# Designing a minibinder against a cellulase surface

A surface that mixes strands, helices and loops poses several chemical problems at once. Its backbone groups need hydrogen-bond partners, its nonpolar side chains need cover, and its charges must keep their water or find a counterpart. Here a 63-residue minibinder meets such a site on a cellulase from Amycolatopsis decaplanina. All structures and binding outcomes below come from computer prediction, not from measurement.

Target sequence: MTSPAAAAETVASAGRDVDGFAVNVRGYADEPTATAKASAIRDHLLAATGRNDYLMVADSSRSGAPTSGDCNPAGARVGQDQILRPERDKLQLLWLTTPGISDGPCGEAPASRAGEFVPALAYAHAKRP

Starting binder: MLPPLPPDLASIRLLREERDGDHITRQELEYVDDDGDRWVVDIPFTEDGDERRARSFPRRVPR

This is the structural model for those sequences.
Amino acid sequence: MTSPAAAAETVASAGRDVDGFAVNVRGYADEPTATAKASAIRDHLLAATGRNDYLMVADSSRSGAPTSGDCNPAGARVGQDQILRPERDKLQLLWLTTPGISDGPCGEAPASRAGEFVPALAYAHAKRP
Amino acid sequence: MLPPLPPDLASIRLLREERDGDHITRQELEYVDDDGDRWVVDIPFTEDGDERRARSFPRRVPR
Repeated sequence: MTSPAAAAETVASAGRDVDGFAVNVRGYADEPTATAKASAIRDHLLAATGRNDYLMVADSSRSGAPTSGDCNPAGARVGQDQILRPERDKLQLLWLTTPGISDGPCGEAPASRAGEFVPALAYAHAKRP
Repeated sequence: MLPPLPPDLASIRLLREERDGDHITRQELEYVDDDGDRWVVDIPFTEDGDERRARSFPRRVPR
């Protein structure tokens, strides 16, 4: 697992080709957890580059309900809202993963491969009342 | 060109941002996942306030 400092160094090395970074991509973390990780990366970027204008995004496409585990866990849902804030020092909550993309042959999709689109999983992630 | 990052992280390029005063009304982002696939999400925000909300999912884009 790459530390926040190592991730920031990679982002910094790209100069102006990179405008921001995302955390929790295909993940199930809640907003406080995602905020902590994004803040750590931002702080390292500020120290390394002097810039504080990086866009910070958390993938909220799987954070709509609490879950146990990280491999197609039961009950995962798309986050209720995408939230874009004008301040660059605020975390944006955006949907970065299409519903139904499997984490591998586990949990609610035991016959799937990682990265496979699974219709039943898509329905479970995205279903409405 | 966006560098790939370790799993659960991605680097982002802001392709487009439209504003009406202080409110962002549209944002188009490009990012690369840990498999090296490129994705674009184009988000036209239509709700008021500083909690802009939209229902757009990303699409994979060709190399």

Each mutant is compared with the parent, the best design so far, which is initially the starting binder.

## The first strand and the flanking loops

The binder is changed by swapping Asp8 to Trp and Ile12 to Lys. What follows for predicted binding is severe impairment, with no reliable pose. In the parent, both residues make backbone hydrogen bonds to the target, and Ile12 lies against the target's Gly20, Phe21, Ala22 and Val57. A charge probably suits that nonpolar patch badly, though Trp8 may also contribute.

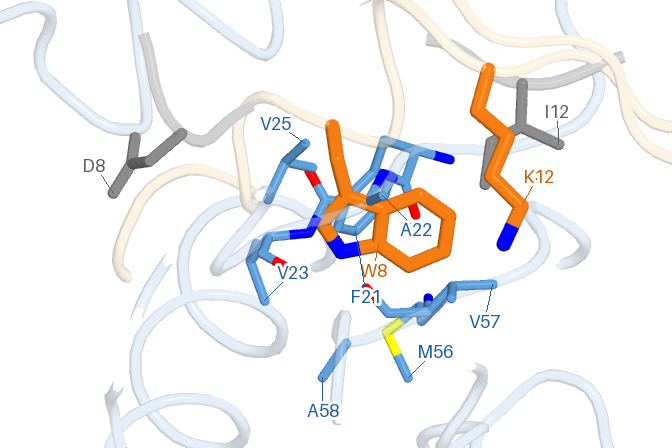
Ile12 to Lys and Asp8 to Trp, laid onto the parent's pose near Phe21, Val25 and Val57, with old side chains gray, new ones orange and target residues blue. Throughout, dashed lines are the polar contacts of just the one model drawn; the description keeps to bonds found in a majority of the models.

Incorporating Arg13 to Lys and Arg55 to His is expected to leave affinity about the same. Lys13 gains a salt bridge to the target's Asp19, while His55 gives up arginine's salt bridge to the target's Asp81 and its contact with Trp95. Gain and loss may cancel, or both may matter little.

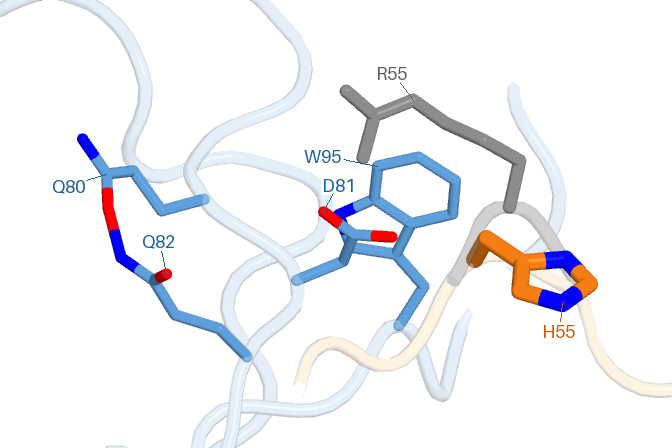
Arg55 to His, with the target's Asp81, Gln82 and Trp95.

Next come Leu9 to Gln, Arg19 to Met, Tyr31 to Val and Ser56 to Gln. This mutant is predicted to bind about as strongly as the parent. Gln9 trades contact with the target's Val23 and Lys37 for a hydrogen bond to its Ala7 backbone. Val31 loses tyrosine's hold on the target's Leu96, so that contact appears dispensable here.

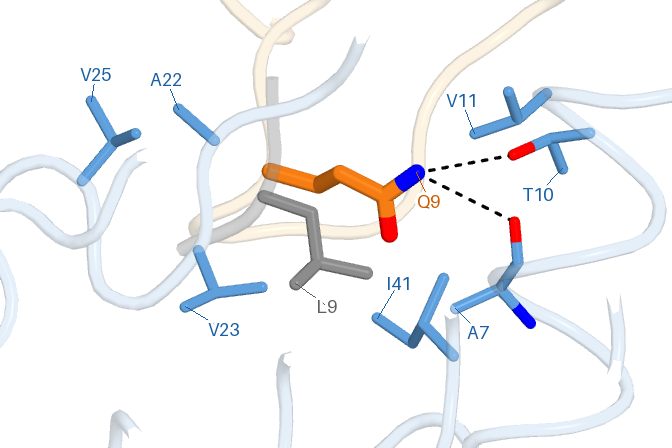
Leu9 to Gln, with the target's Ala7, Val23 and Ile41.

With Asp8 to Glu, Ala10 to Gln, Arg53 to Val and Arg55 to Ala, predicted binding suffers a large impairment. The pose shifts. Glu8 keeps the negative charge but not the salt bridge to the target's Lys37, and both arginine contacts with the target's Asp81 disappear. No single swap can be blamed.

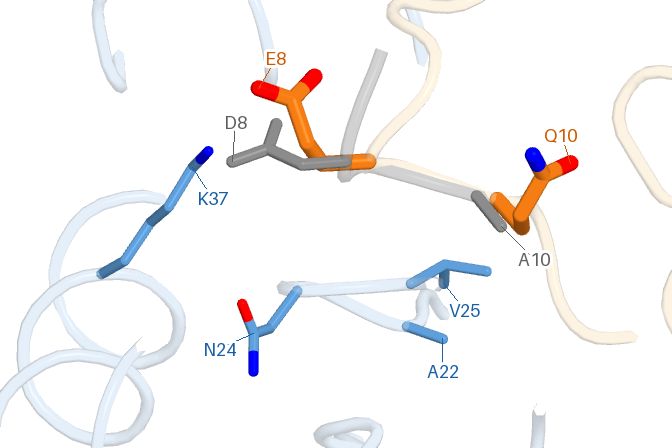
Asp8 to Glu and Ala10 to Gln, with the target's Ala22, Val25 and Lys37.

## Binder position 12 and the surrounding contacts

Incorporating Leu2 to Gln, Ile12 to Met, Phe45 to Leu and Glu51 to Ala should reduce affinity, according to the prediction. Met12 retains isoleucine's contacts, but Gln2 leaves the target's Val18 and the smaller Leu45 no longer reaches its Leu84. Losing this nonpolar cover is a plausible cause.

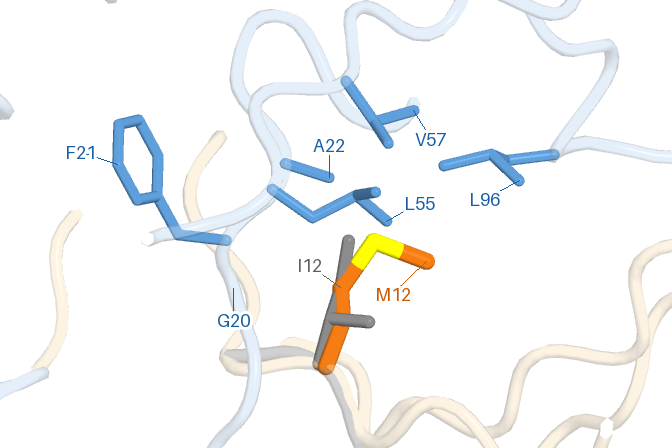
Ile12 to Met, with the target's Phe21, Val57 and Leu96.

Consider Asp8 to Leu, Ile12 to Leu, Ile24 to Phe and Pro58 to Val. This mutant binds more weakly than the parent in the model. Leu12 keeps the same neighbours, and Phe24 extends from the target's Leu84 to Arg85 and Pro86. However, Val58 leaves the target's Leu96 and Thr97, and the binder's salt bridges to Lys37 and Asp81 are lost.

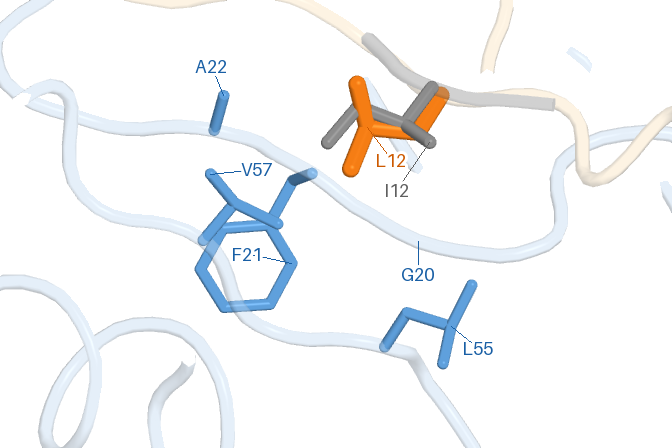
Ile12 to Leu, with the target's Gly20, Phe21 and Val57.

The binder is changed by Ile12 to Met, Gln27 to Leu, Leu29 to Val and Arg52 to His. Essentially no net effect on binding is predicted. Met12 covers the same patch and also reaches the target's Leu96. Leu27 meets the target's Leu84, while His52 loses the backbone pairing with that residue. A flexible nonpolar side chain therefore seems acceptable at position 12.

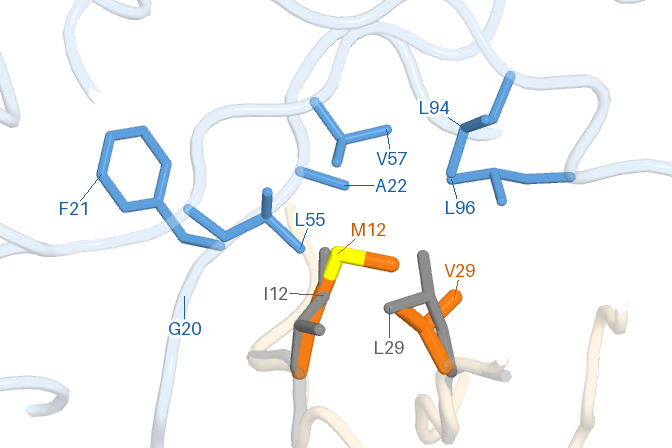
Ile12 to Met and Leu29 to Val, with the target's Phe21, Leu55 and Leu94.

Swapping Leu5 to Val and Arg55 to Tyr is expected to reduce affinity. The shorter Val5 falls away from the target's helix at Thr10 and Val11. Tyr55 still lies against the target's Trp95 but forms no salt bridge. Since an earlier mutant tolerated losing that bridge, the lost helix contact is the likelier cause.

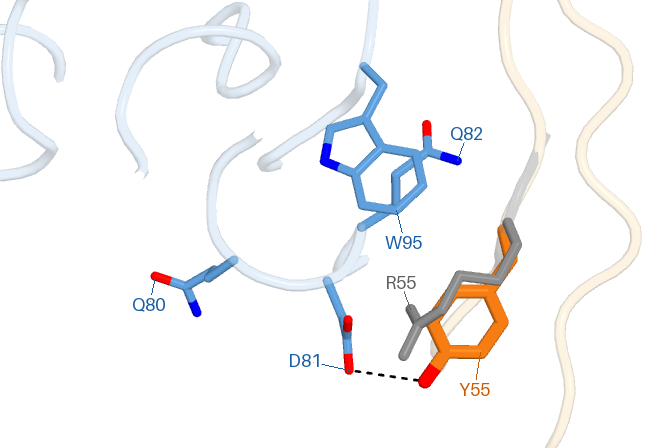
Arg55 to Tyr, with the target's Asp81 and Trp95.

Take Ile12 to Asn with Phe45 to Leu. This mutant is predicted to bind far more weakly than the parent, and it has no dependable pose. Asparagine offers a polar amide to the patch around the target's Phe21, probably a poor exchange for hydrocarbon. Leu45 also appeared in an earlier weakened mutant and may share responsibility.

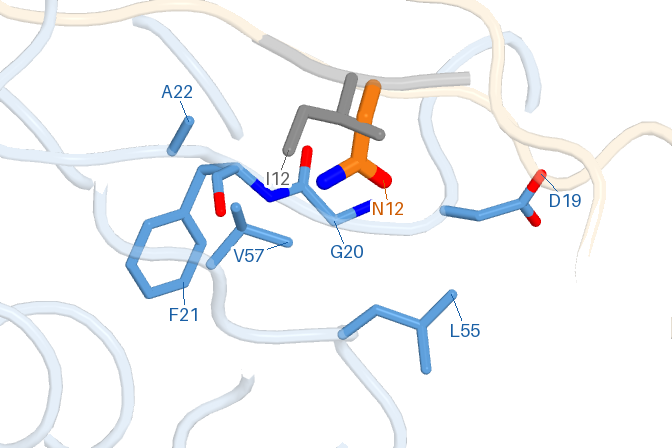
Ile12 to Asn, with the target's Asp19, Phe21 and Val57.

After Ile12 to Ala and Tyr31 to Arg, what follows for predicted binding is a large impairment. Again the model cannot place the binder with confidence. Alanine is nonpolar but presumably too small to cover the patch, and arginine replaces a ring that rested against the target's Leu96 with a charge.

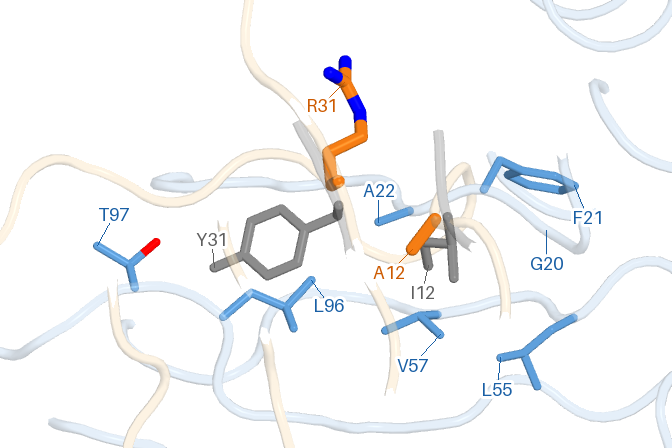
Ile12 to Ala and Tyr31 to Arg, laid onto the parent's pose near the target's Phe21, Val57 and Leu96.

## The N-terminal loop and the strand it enters

Incorporating Asp8 to Met and Trp39 to Gln lowers the computed affinity. Met8 keeps the backbone bonds to the target's Asn24 and Val25, without the salt bridge to Lys37. Gln39 loses a faint contact with the target's Thr98. A long side chain may fit position 8 poorly, or removing tryptophan may unsettle the binder's own sheet.

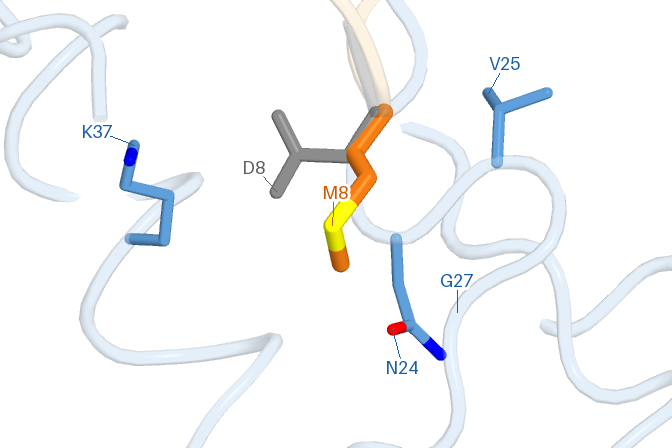
Asp8 to Met, with the target's Asn24, Val25 and Lys37.

Now examine Leu5 to Asn, Ala10 to Phe, Glu17 to Lys and Pro58 to Leu. Predicted binding is far weaker than the parent's, and no trustworthy pose emerges. Asn5 removes a nonpolar partner for the target's helix, while Phe10 adds bulk where the binder's backbone pairs with the target's Ala22. Either could disrupt docking, as could the remaining swaps.

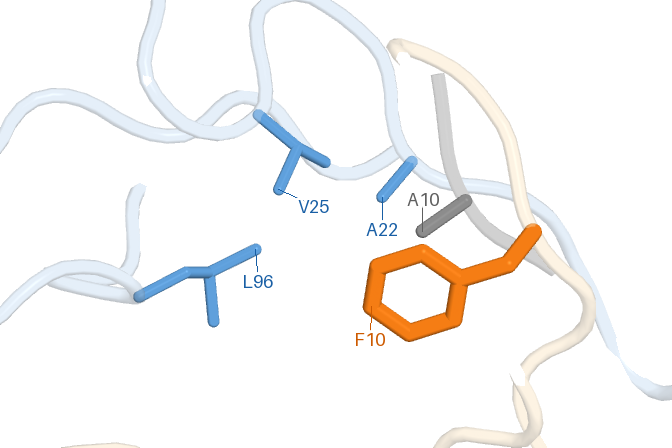
Ala10 to Phe, with the target's Ala22, Val25 and Leu96.

The binder is changed by Ser11 to Trp, Ile12 to Lys, Asp22 to Met and Arg52 to Gly. The predicted result is severe impairment, with the pose left uncertain. Trp11 brings a large ring to a position that touched the target's Val18. Lys12 recurs with the same outcome as before, strengthening the inference that its patch disfavors charge.

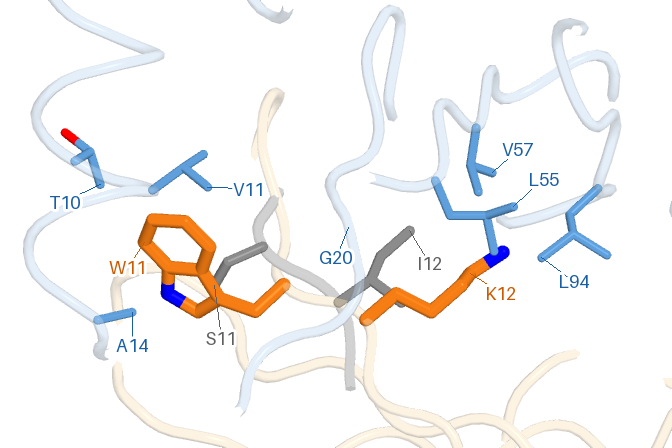
Ile12 to Lys and Ser11 to Trp, with the target's Val11, Gly20 and Val57.

Incorporating Arg13 to Asn, Glu17 to Lys, Arg19 to Gly and Asp22 to Asn is predicted to reduce affinity sharply. Asn13 gains a hydrogen bond to the backbone of the target's Asp19, and the other swapped positions make no lasting target contact before or after. The contacts do not explain this result.

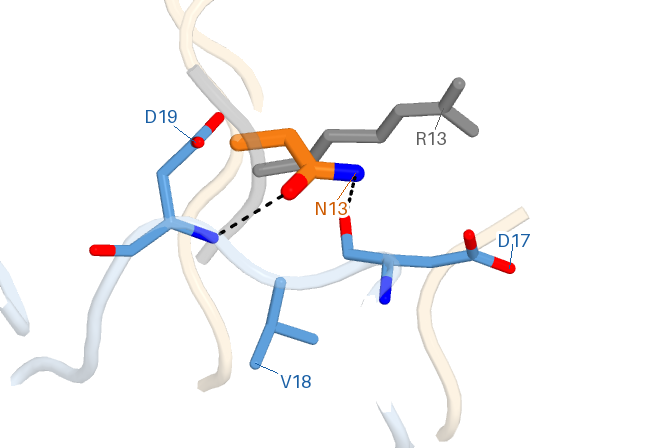
Arg13 to Asn, with the target's Asp17, Val18 and Asp19.

## The later strands and both ends of the interface

The next mutant carries Ile43 to Ala and Arg55 to Thr. It is modelled as binding about as strongly as the parent. Ala43 only grazes the target's Leu94, and Thr55 leaves its Asp81 and Trp95. Neither original side chain seems essential, although both make attractive-looking contacts.

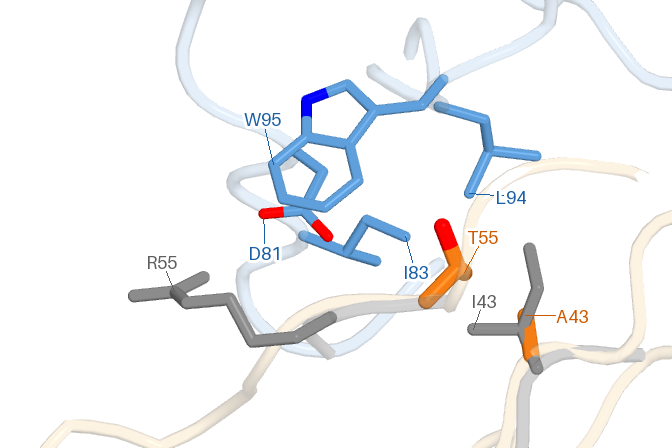
Arg55 to Thr and Ile43 to Ala, with the parent laid onto the mutant's pose near the target's Asp81, Leu94 and Trp95.

Swapping Ile12 to Leu, Leu14 to Phe, Val41 to Ala and Phe57 to His brings a large impairment in predicted binding. Leu12 and Phe14 preserve their contacts. The smaller, polar His57 loses the target's Val78, Trp95 and Pro99, and Ala41 also withdraws from Trp95. Uncovering this nonpolar surface is a reasonable, unproven explanation.

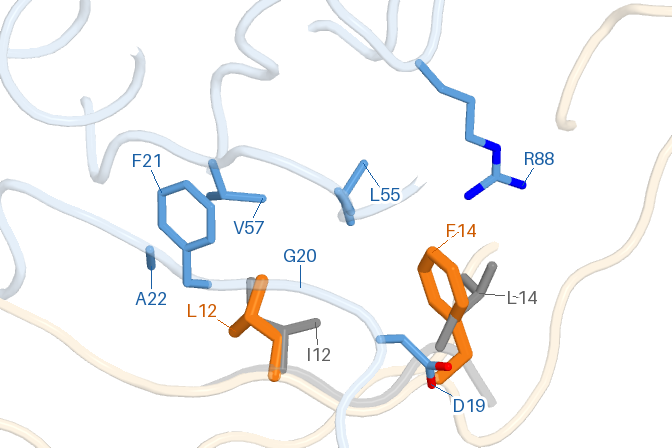
Ile12 to Leu and Leu14 to Phe, with the target's Asp19, Phe21 and Leu55.

Incorporating Asp8 to Gly and Ser56 to Ala is expected to boost affinity, and this mutant becomes the parent. Gly8 gives up the salt bridge to the target's Lys37 but keeps the backbone bonds to Asn24 and Val25. The binder's Leu5 and Pro6 now meet the target's Ala7, and Leu9 reaches its Ile41. Glycine may let the loop settle where larger replacements could not. Ala56 loses a backbone bond to the target's Gln82, and its share of the gain is unknown.

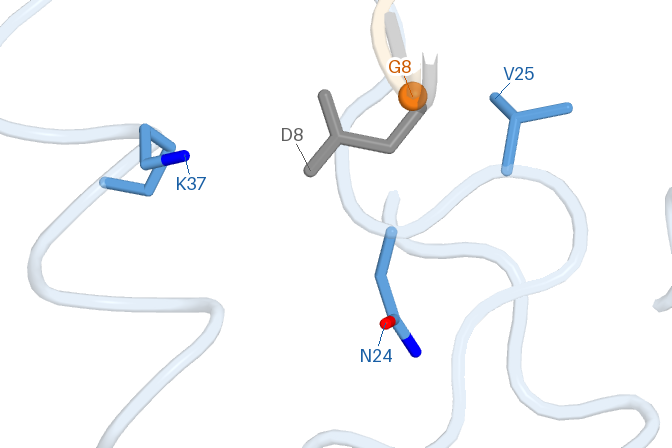
Asp8 to Gly, with the target's Asn24, Val25 and Lys37.

On this parent, consider Leu29 to His and Arg53 to Gln. The mutant is predicted to bind far more weakly. His29 presses a polar ring against the target's nonpolar Leu55, which may be costly, while Gln53 comes closer to the target's Asp81. The binder's Leu5, Leu9 and Ile24 each lose a nonpolar contact.

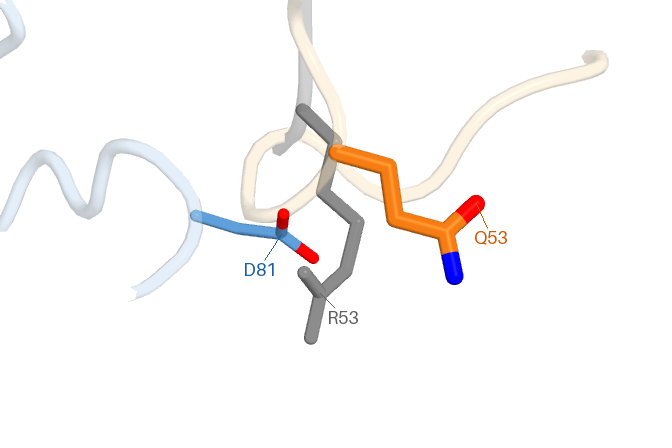
Arg53 to Gln, with the parent laid onto the mutant's pose beside the target's Asp81.

The parent is changed by Pro7 to Asp, Ser11 to Gln, Asp34 to Glu and Arg52 to Leu. What follows for predicted binding is enhancement, and all these swaps are kept. Asp7, where proline made no lasting contact, touches the target's Met1 and hydrogen-bonds to Thr2. Leu52 lies against the target's Leu84 and restores the backbone pairing there. Gln11 stays beside the target's Val18, and Glu34 remains off the interface. The new contacts at positions 7 and 52 plausibly help, though neither is tested alone.

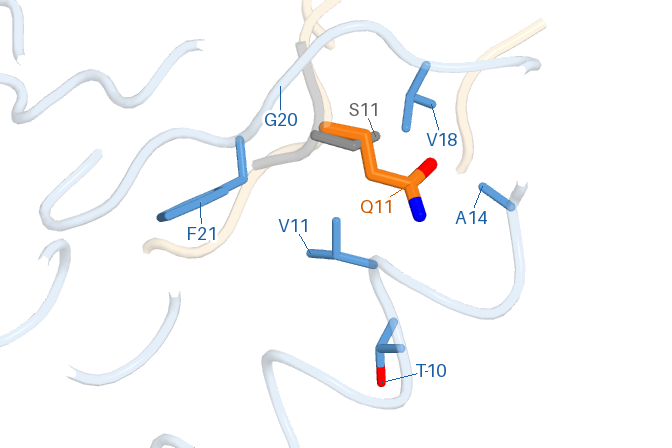
Ser11 to Gln, with the target's Ala14, Val18 and Phe21.

## What this target wants

The best design carries Pro7 to Asp, Asp8 to Gly, Ser11 to Gln, Asp34 to Glu, Arg52 to Leu and Ser56 to Ala. It has a confidently modelled interface and is predicted to bind far better than the starting binder.

Final binder: MLPPLPDGLAQIRLLREERDGDHITRQELEYVDEDGDRWVVDIPFTEDGDELRARAFPRRVPR

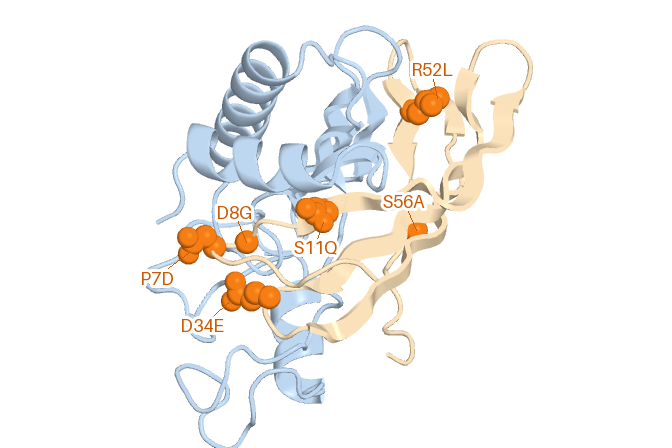
The whole final complex, with the target pale blue, the binder pale orange and side chains that differ from the start as orange spheres.

The predictions favor backbone pairing along two stretches. Binder positions 8, 10 and 12 pair with the target between Asp19 and Val25, and positions 52 and 54 pair with its Leu84 and Gln82. Position 12 appears to need a sizeable nonpolar side chain, with isoleucine the safest and methionine tolerable. Glycine is favored at position 8, next to a hydrogen-bonding Asp7.

Around this core, the predictions favor nonpolar cover: Leu5 against the target's helix, Phe45 and Leu52 against its Leu84, and Phe57 and Pro58 near its Trp95. The starting salt bridges from positions 8 and 55 appear expendable. Because swaps came in groups, these preferences remain inferences. They argue against a charged, polar or tiny residue at position 12, larger side chains at position 8, and polar replacements at positions 29 and 57.